# Reshaping an antibody against V-type proton ATPase subunit F

The target is subunit F of the eukaryotic V-type ATPase, a rotary proton pump. The site is a mostly helical surface bordered by loops, with a mix of small, acidic and basic side chains.

Target sequence: MAANRTLISVIGDEDTITGLLLAGIGHINEQQKKNFLIVDSKTQVSTIEAAFQEYTERKDIAILLINQHIAEKIRPTVDKYQQAFPALLEIPSKDHPYDPSKDSILKRVQKLSGD

Starting antibody Fv: VH: DVQLQESGPSLVKPSQTLSLTCSVTGDSVSDRSWSWIRKFPGNRLEYMGYVLTAGTIDYNPSLKSRISITRDTSKNQYYLDLNSVTTEDTATYYCANFSGDYWGQGTLVTVSA VL: DIVLTQSPATLSVTPGNSVSLSCRASQSVDSFLHWYQQKSHESPRLLIKFADMSVSGIPSRFSGSGSGTDFTLSINSVETEDFGMYFCQQSMEGPFTFGGGTKLEIK

This is the structural model for those sequences.
Amino acid sequence: MAANRTLISVIGDEDTITGLLLAGIGHINEQQKKNFLIVDSKTQVSTIEAAFQEYTERKDIAILLINQHIAEKIRPTVDKYQQAFPALLEIPSKDHPYDPSKDSILKRVQKLSGD
Amino acid sequence: DVQLQESGPSLVKPSQTLSLTCSVTGDSVSDRSWSWIRKFPGNRLEYMGYVLTAGTIDYNPSLKSRISITRDTSKNQYYLDLNSVTTEDTATYYCANFSGDYWGQGTLVTVSA
Amino acid sequence: DIVLTQSPATLSVTPGNSVSLSCRASQSVDSFLHWYQQKSHESPRLLIKFADMSVSGIPSRFSGSGSGTDFTLSINSVETEDFGMYFCQQSMEGPFTFGGGTKLEIK
């Protein structure tokens, strides 16, 4: 990994975040920013876009995980993301299975390969 | 670089619709999220609403029955329509990108009989 | 709506001294708090994003801190060009809101 990038950030629903917190990925303390956003039915798309911006601009994040169904709400922004770090990974949730046809990285590879 | 410019009338009569245009250069209007923000006399700022990159629109609920934000990718512009204005809508109106890095110069709109 | 309360309303300072401006949110906004400067007859200028992240082209004497509900903008060694209005703005929850502002003026 690049120097100084030690964190994994997550934009996800409650079930996804809970599972990843149990695996030790997220944290909160009074002296550090949260590295995750819990998205629920009242979360505005603009807040999701703001979190995506923050987590891709921070210099301490190596990997950003985002539930695919949440990524769909900001799909143009996700599709334009081209930085090497943080690595962006779209992940499934309990109620929203992964659909490879919507993944922006996979779409890019398919275009380069033709069909 | 991205540049924004507001245009529209500086004087609008009560009960009419205030219509403003933001012209964007240096980027495509479909590539970013855009906002309308206004500043009332007395230095109070208000977020009016946004057009997001996917075309989704979010309005300030205090304006929801009166406000419309649209965009036109072929002209590289986005628009504000505020219906049924009163003198309380007198303000300087700004267009800006969502992250706040780029702002227009602002246009003062006065609502008076 | 999330209310942002800025204090003090007016802050008088001699150029060369350092100041801190406060913004308190009515509920947690995590790190989704931004600081703007607005001088007379100018558009707002973003100074600090996401509580403490620097913005390109902004002098390093501007810094931000805080998370949750309590946020501070610090200006080290205030210069005469820094006088004007300062606003905080939250992007945690719609409608996005601004604070009432702090006027920074020469003492």

All structures and binding effects described here are computed, and none has been measured. Residues are numbered sequentially along each chain, not by an antibody scheme. Antibody residues are labelled heavy-chain or light-chain, and each mutant is compared with the parent, the best design so far.

## 1. What does heavy-chain Leu52Tyr with light-chain Ser31Asp/Gly94Ser do?

Heavy-chain Leu52 rests against target Val45 and Ser46. Light-chain Ser31 touches target Lys33 and hydrogen-bonds to Glu54, while light-chain Gly94 makes a backbone hydrogen bond to target Gln44.

Prediction: The mutant ranks far lower and cannot be placed reliably on the target. Tyrosine may crowd the helix, or aspartate may repel target Glu54.

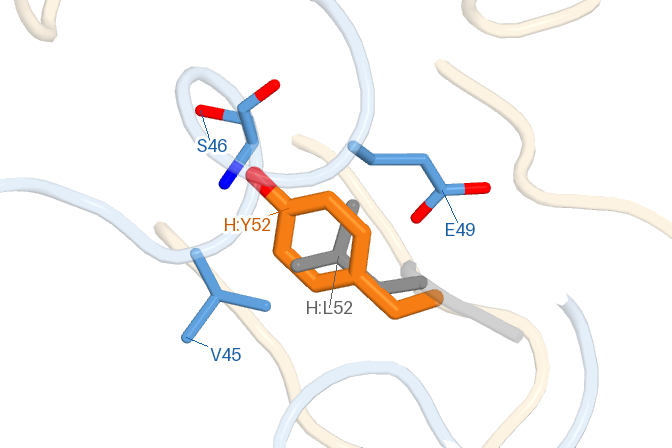
Heavy-chain Leu52Tyr overlaid on the parent's pose, with the old side chain gray, the new one orange, and target Val45, Ser46 and Glu49 blue. In every panel, a dashed line is a polar contact in that particular model; the discussion ignores those that don't recur across predictions.

## 2. How does heavy-chain Thr53Phe fare?

This CDR-H2 threonine hydrogen-bonds to target Thr77.

Prediction: Predicted affinity decreases sharply, and no trustworthy complex emerges. Phenylalanine has no hydroxyl, and its ring is probably too bulky here.

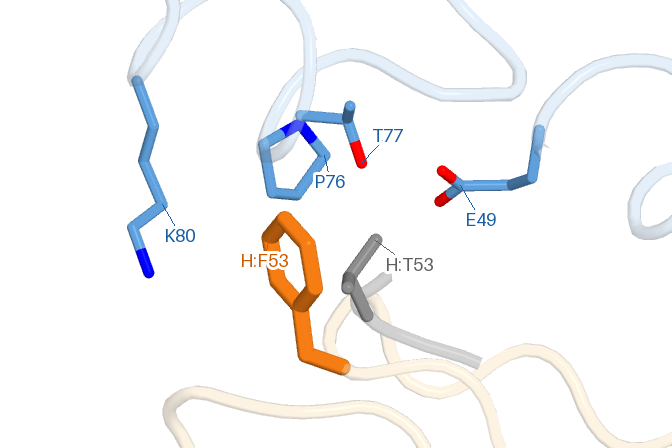
Heavy-chain Thr53Phe beside target Glu49, Pro76, Thr77 and Lys80.

## 3. What about heavy-chain Asp31Gln/Asp58Gln with light-chain Asp52Trp?

Heavy-chain Asp31 and light-chain Asp52 form salt bridges with target Lys80 and Lys33, respectively. Heavy-chain Asp58 only grazes target Gln44 and Ser46.

Prediction: Predicted binding is essentially unchanged, so the parent stays. Heavy-chain Gln31 makes a backbone hydrogen bond to target Lys80, heavy-chain Gln58 remains marginal, and light-chain Trp52 lies against target Lys33 and Arg58. The new contacts may offset the loss of both salt bridges and of hydrogen bonds to target Glu49 and Thr77.

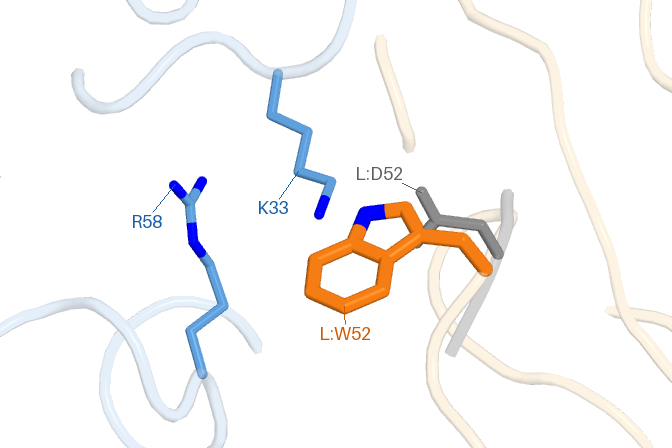
Light-chain Asp52Trp with target Lys33 and Arg58.

## 4. Does light-chain Met92Arg matter?

This CDR-L3 methionine hydrogen-bonds to target Thr47 through its backbone.

Prediction: The substitution is predicted to be harmless, but is not kept. Arginine makes the same backbone bond, which likely explains the tolerance.

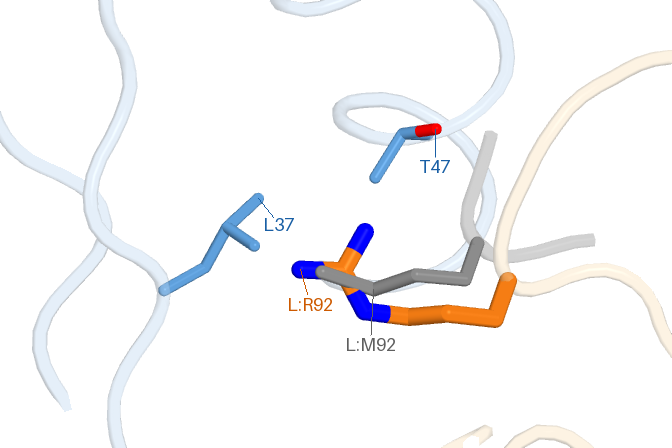
Light-chain Met92Arg near target Leu37 and Thr47.

## 5. What follows from heavy-chain Asp31Phe/Phe98Pro with light-chain Phe50Thr?

Heavy-chain Asp31 pairs with target Lys80, and heavy-chain Phe98 covers target Ser46, Glu49 and Ala50. Light-chain Phe50 lies across target Ala50, Gln53 and Glu54.

Prediction: Predicted binding is greatly reduced, with no dependable placement. Removing two rings from one helix is a plausible cause, though the three effects cannot be separated.

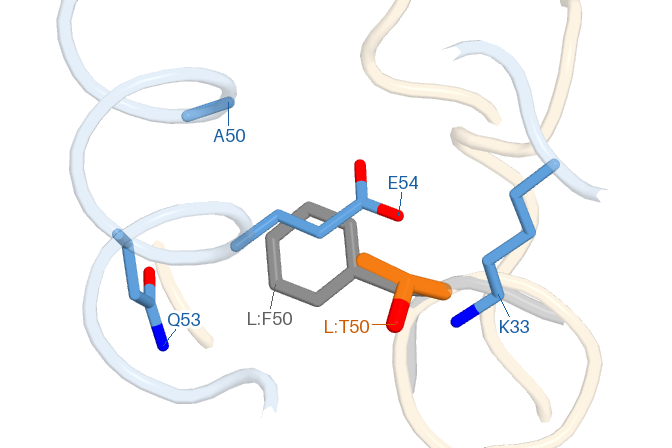
Light-chain Phe50Thr overlaid on the parent's pose, with target Lys33, Ala50, Qln53 and Glu54.

## 6. What does light-chain Phe50Asp do alone?

Besides covering the helix, this CDR-L2 phenylalanine makes a backbone hydrogen bond to target Lys33.

Prediction: The change is predicted to be very harmful, leaving the complex uncertain. Losing the ring's broad surface probably matters, and a negative charge beside target Glu54 may add to the cost.

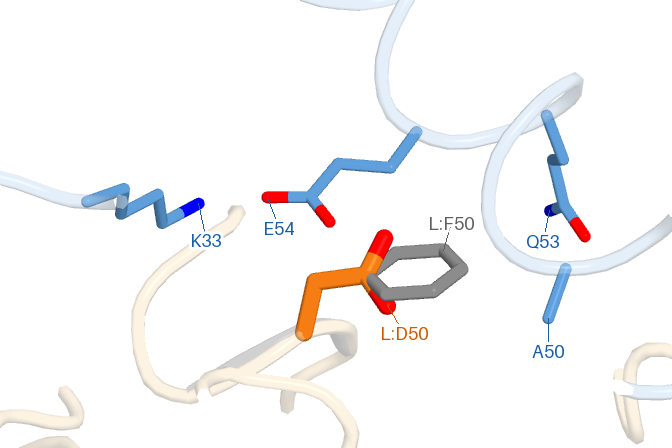
Light-chain Phe50Asp overlaid on the parent's pose, with target Lys33, Ala50, Gln53 and Glu54.

## 7. How does heavy-chain Asp58Glu compare?

This CDR-H2 aspartate only just reaches target Gln44 and Ser46.

Prediction: Predicted affinity increases, and the mutant becomes the parent. Glutamate settles against both residues and hydrogen-bonds to the backbone of target Val45 and Ser46, as well as the Ser46 side chain. Its extra methylene probably brings the carboxylate to the start of the helix, where exposed backbone NH groups suit a negative charge.

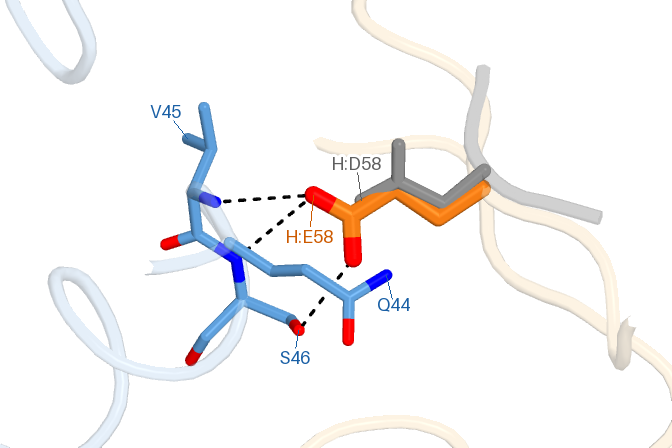
Heavy-chain Asp58Glu with target Gln44, Val45 and Ser46.

## 8. What is the effect of heavy-chain Ser99Ala?

This CDR-H3 serine brushes target Gln53.

Prediction: The mutant ranks about level and is set aside. Alanine makes equally faint contact, suggesting the hydroxyl contributes little.

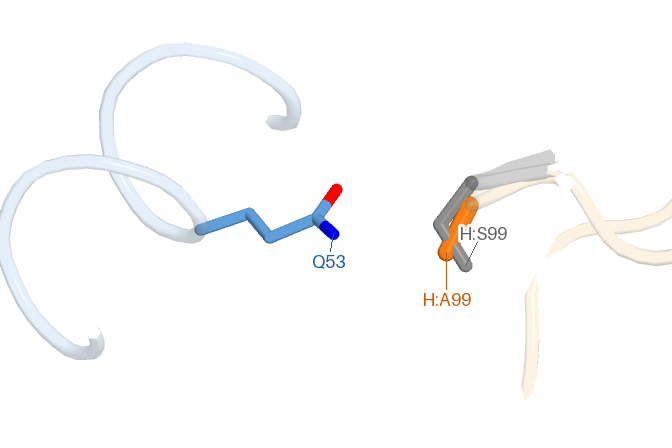
Heavy-chain Ser99Ala near target Gln53.

## 9. Where does heavy-chain Asp31Asn/Leu52Tyr/Glu58Ser rank?

In this parent, heavy-chain Asp31 only skims target Lys80. Heavy-chain Leu52 touches target Val45 and Ser46, to which heavy-chain Glu58 hydrogen-bonds.

Prediction: It ranks far lower, without a reliable binding geometry. Serine is probably too short to replace glutamate. Tyrosine may also crowd the site, as suspected in mutant 1, but neither mutant isolates it.

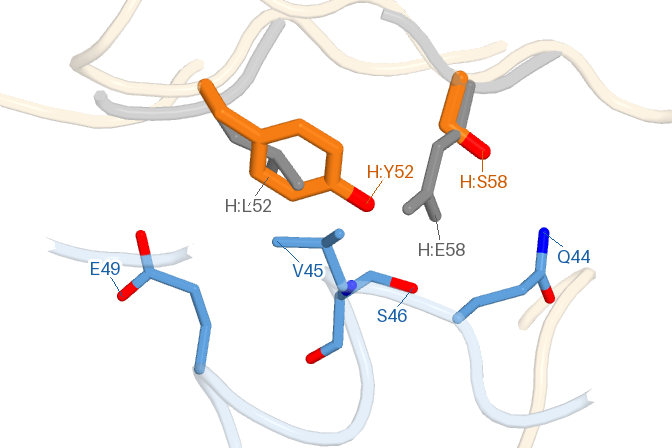
Heavy-chain Leu52Tyr/Glu58Ser overlaid on the parent's pose, with target Gln44, Val45, Ser46 and Glu49.

## 10. What happens with light-chain Asp30Asn/Ser31Thr/Gly94Lys?

Light-chain Asp30 forms a salt bridge with target Lys34. Light-chain Ser31 and Gly94 hydrogen-bond to target Glu54 and Gln44, respectively.

Prediction: Predicted affinity decreases steeply, and the antibody's position is unresolved. The neutralized charge could be responsible, as could added bulk at either small residue.

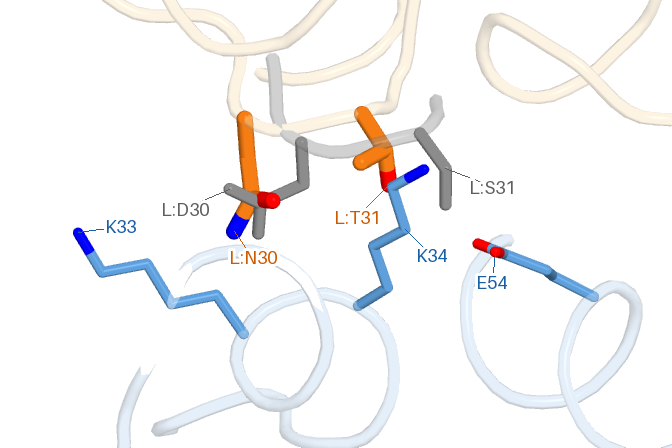
Light-chain Asp30Asn/Ser31Thr with target Lys33, Lys34 and Glu54.

## 11. Does light-chain Phe96Leu make a difference?

This CDR-L3 ring leans on target Ser46.

Prediction: Predicted binding is about the same, and the parent stands. Leucine makes no lasting contact, and heavy-chain Phe98 loses some packing. Gains elsewhere may compensate, including a salt bridge from heavy-chain Asp31 to target Lys80 and a hydrogen bond from heavy-chain Tyr50 to target Ser46.

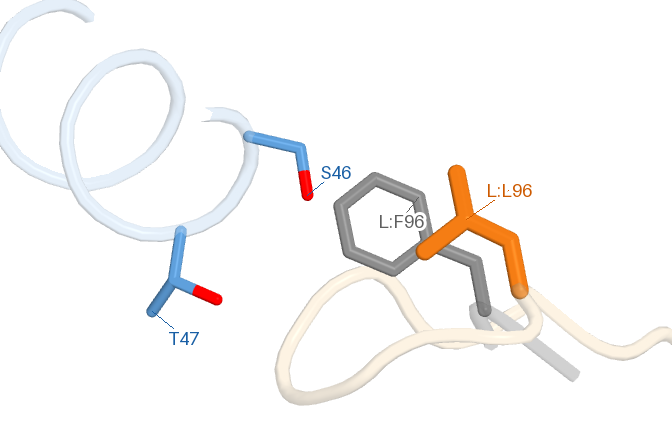
Light-chain Phe96Leu near target Ser46 and Thr47.

## 12. How does heavy-chain Ser33Glu/Glu58Pro/Phe98Ile fare?

Heavy-chain Ser33 hydrogen-bonds to target Glu49. Heavy-chain Glu58 caps the same target helix, and heavy-chain Phe98 covers its side.

Prediction: The combination is predicted to be very harmful and yields no credible complex. Proline cannot supply the capping bonds, isoleucine lacks the ring, and the new glutamate may repel target Glu49. Any of these could contribute.

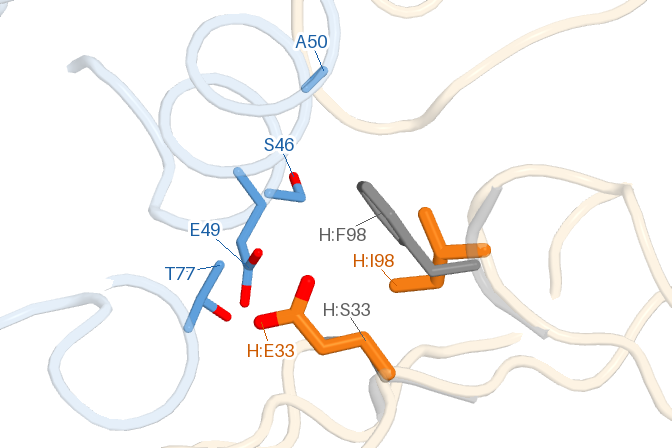
Heavy-chain Ser33Glu/Phe98Ile overlaid on the parent's pose, with target Ser46, Glu49, Ala50 and Thr77.

## 13. What does heavy-chain Ser30Thr change?

This CDR-H1 serine has no consistent contact with the target.

Prediction: Predicted affinity holds roughly steady, so the parent is retained. Threonine just grazes target Pro76, probably too lightly to matter.

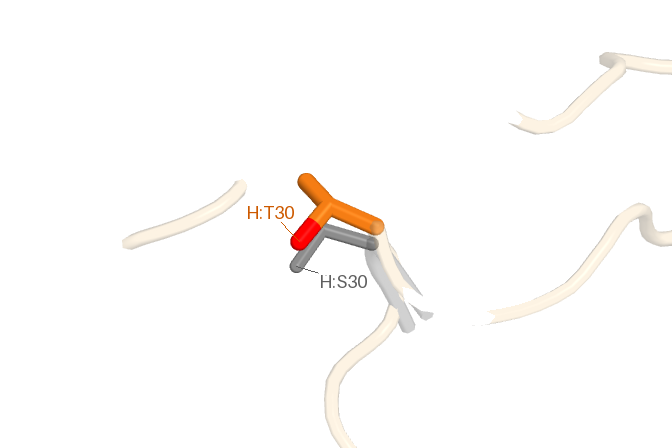
Heavy-chain Ser30Thr, with no target residue close enough to draw.

## 14. What about heavy-chain Ser30Thr/Tyr50Glu with light-chain Met92Arg?

Neither heavy-chain residue touches the target steadily, while light-chain Met92 has its backbone bond to target Thr47.

Prediction: Predicted binding is improved, and all three substitutions pass into the new parent. Heavy-chain Glu50 hydrogen-bonds to target Ser46, and heavy-chain Glu58 gains a bond to target Gln44. Heavy-chain Thr30 makes no stable contact, and light-chain Arg92 keeps the backbone bond. Since those two were neutral separately, the new glutamate, a good partner for a hydroxyl, is the likeliest contributor, but it is not tested alone.

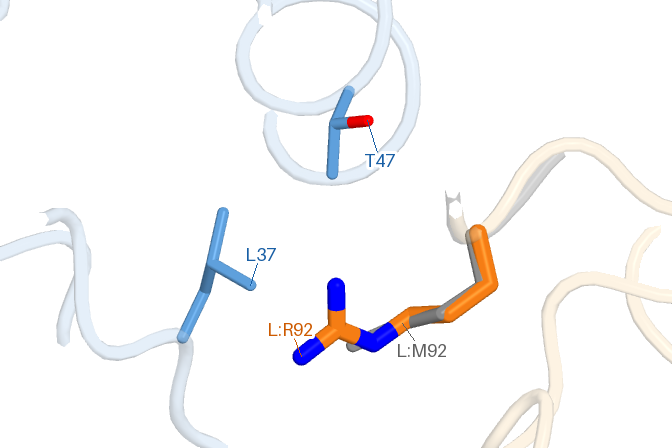
Light-chain Met92Arg near target Leu37 and Thr47.

## 15. What comes of heavy-chain Leu52Trp/Ala54Tyr with light-chain Phe50Asn?

Heavy-chain Leu52 meets target Val45 and Ser46, and heavy-chain Ala54 meets target Pro76. Light-chain Phe50 spans target Ala50, Gln53 and Glu54.

Prediction: This mutant ranks much lower and has no convincing fit. Losing the light-chain ring may suffice, as mutant 6 suggests, although the two enlarged CDR-H2 residues could also clash.

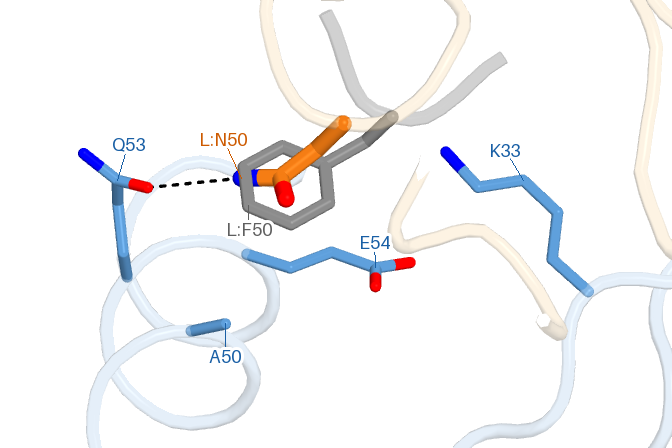
Light-chain Phe50Asn with target Lys33, Ala50, Gln53 and Glu54.

## 16. How does heavy-chain Ser99Ala behave in this parent?

The serine still makes only glancing contact with target Gln53.

Prediction: Again it is predicted to be harmless and is not adopted. Alanine touches just as lightly, consistent with a peripheral position.

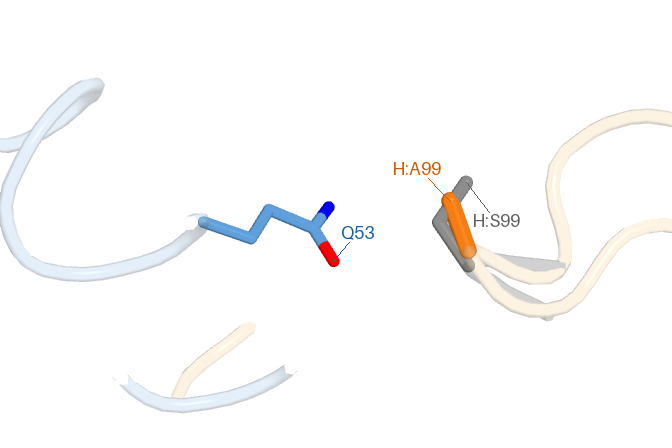
Heavy-chain Ser99Ala beside target Gln53.

## 17. What does heavy-chain Phe98Val with light-chain Lys49Arg/Phe50Val do?

Both phenylalanines cover the helix around target Ala50. Light-chain Lys49, in the framework, forms a salt bridge with target Glu57.

Prediction: Predicted binding is strongly reduced, and the parent stays. Arginine preserves the salt bridge, but heavy-chain Val98 makes no stable contact. Light-chain Val50 keeps its contacts with target Lys33 and Glu54 while losing Ala50 and Gln53. Valine seems too small to replace the rings, though no single substitution is isolated.

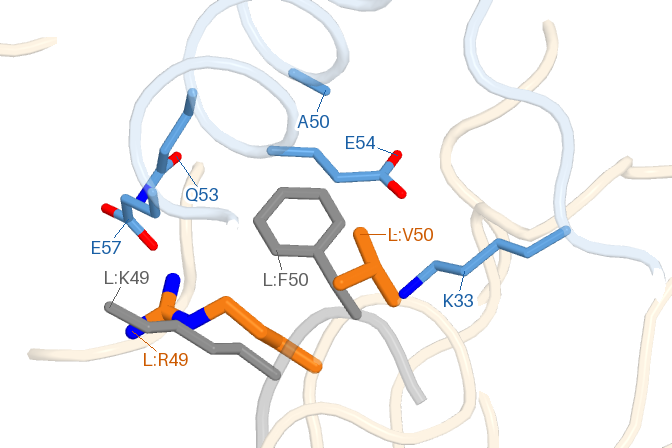
Light-chain Lys49Arg/Phe50Val with target Lys33, Ala50, Gln53, Glu54 and Glu57.

## What this target wants from a binder

The best design is mutant 14, carrying heavy-chain Ser30Thr/Tyr50Glu/Asp58Glu and light-chain Met92Arg. It ranks far higher than the starting antibody, and its interface is predicted with confidence.

Final sequence: VH: DVQLQESGPSLVKPSQTLSLTCSVTGDSVTDRSWSWIRKFPGNRLEYMGEVLTAGTIEYNPSLKSRISITRDTSKNQYYLDLNSVTTEDTATYYCANFSGDYWGQGTLVTVSA VL: DIVLTQSPATLSVTPGNSVSLSCRASQSVDSFLHWYQQKSHESPRLLIKFADMSVSGIPSRFSGSGSGTDFTLSINSVETEDFGMYFCQQSREGPFTFGGGTKLEIK

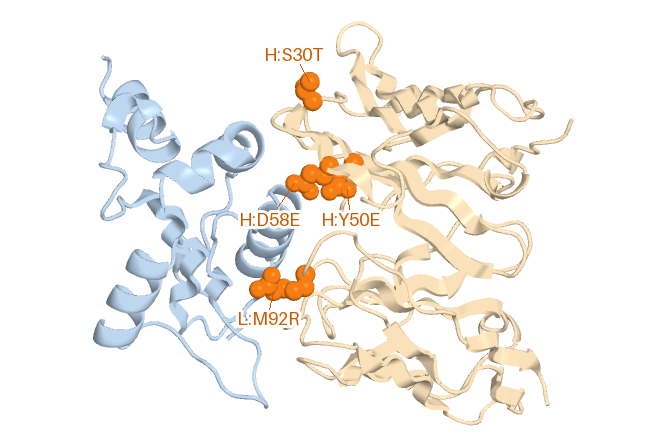
The final complex, with the target pale blue, the antibody pale orange, and side chains that differ from the start as orange spheres.

The predictions favor hydrogen-bond acceptors that reach target Gln44, Val45 and Ser46: glutamate at heavy-chain 58 and probably at heavy-chain 50. Around target Ala50 they favor aromatic cover, most clearly from light-chain Phe50 and, judging only from combined substitutions, heavy-chain Phe98.

Around this core, the favored design pairs light-chain Asp30, Asp52 and Lys49 with target Lys34, Lys33 and Glu57, respectively, although the Lys33 bridge appears replaceable. Heavy-chain 30 and 99 and light-chain 92 and 96 tolerate the changes tried.

The predictions argue against a bulky ring at heavy-chain 53 and against giving up the ring at light-chain 50. More tentatively, they favor keeping leucine at heavy-chain 52 and small residues at heavy-chain 33 and 54 and light-chain 31 and 94.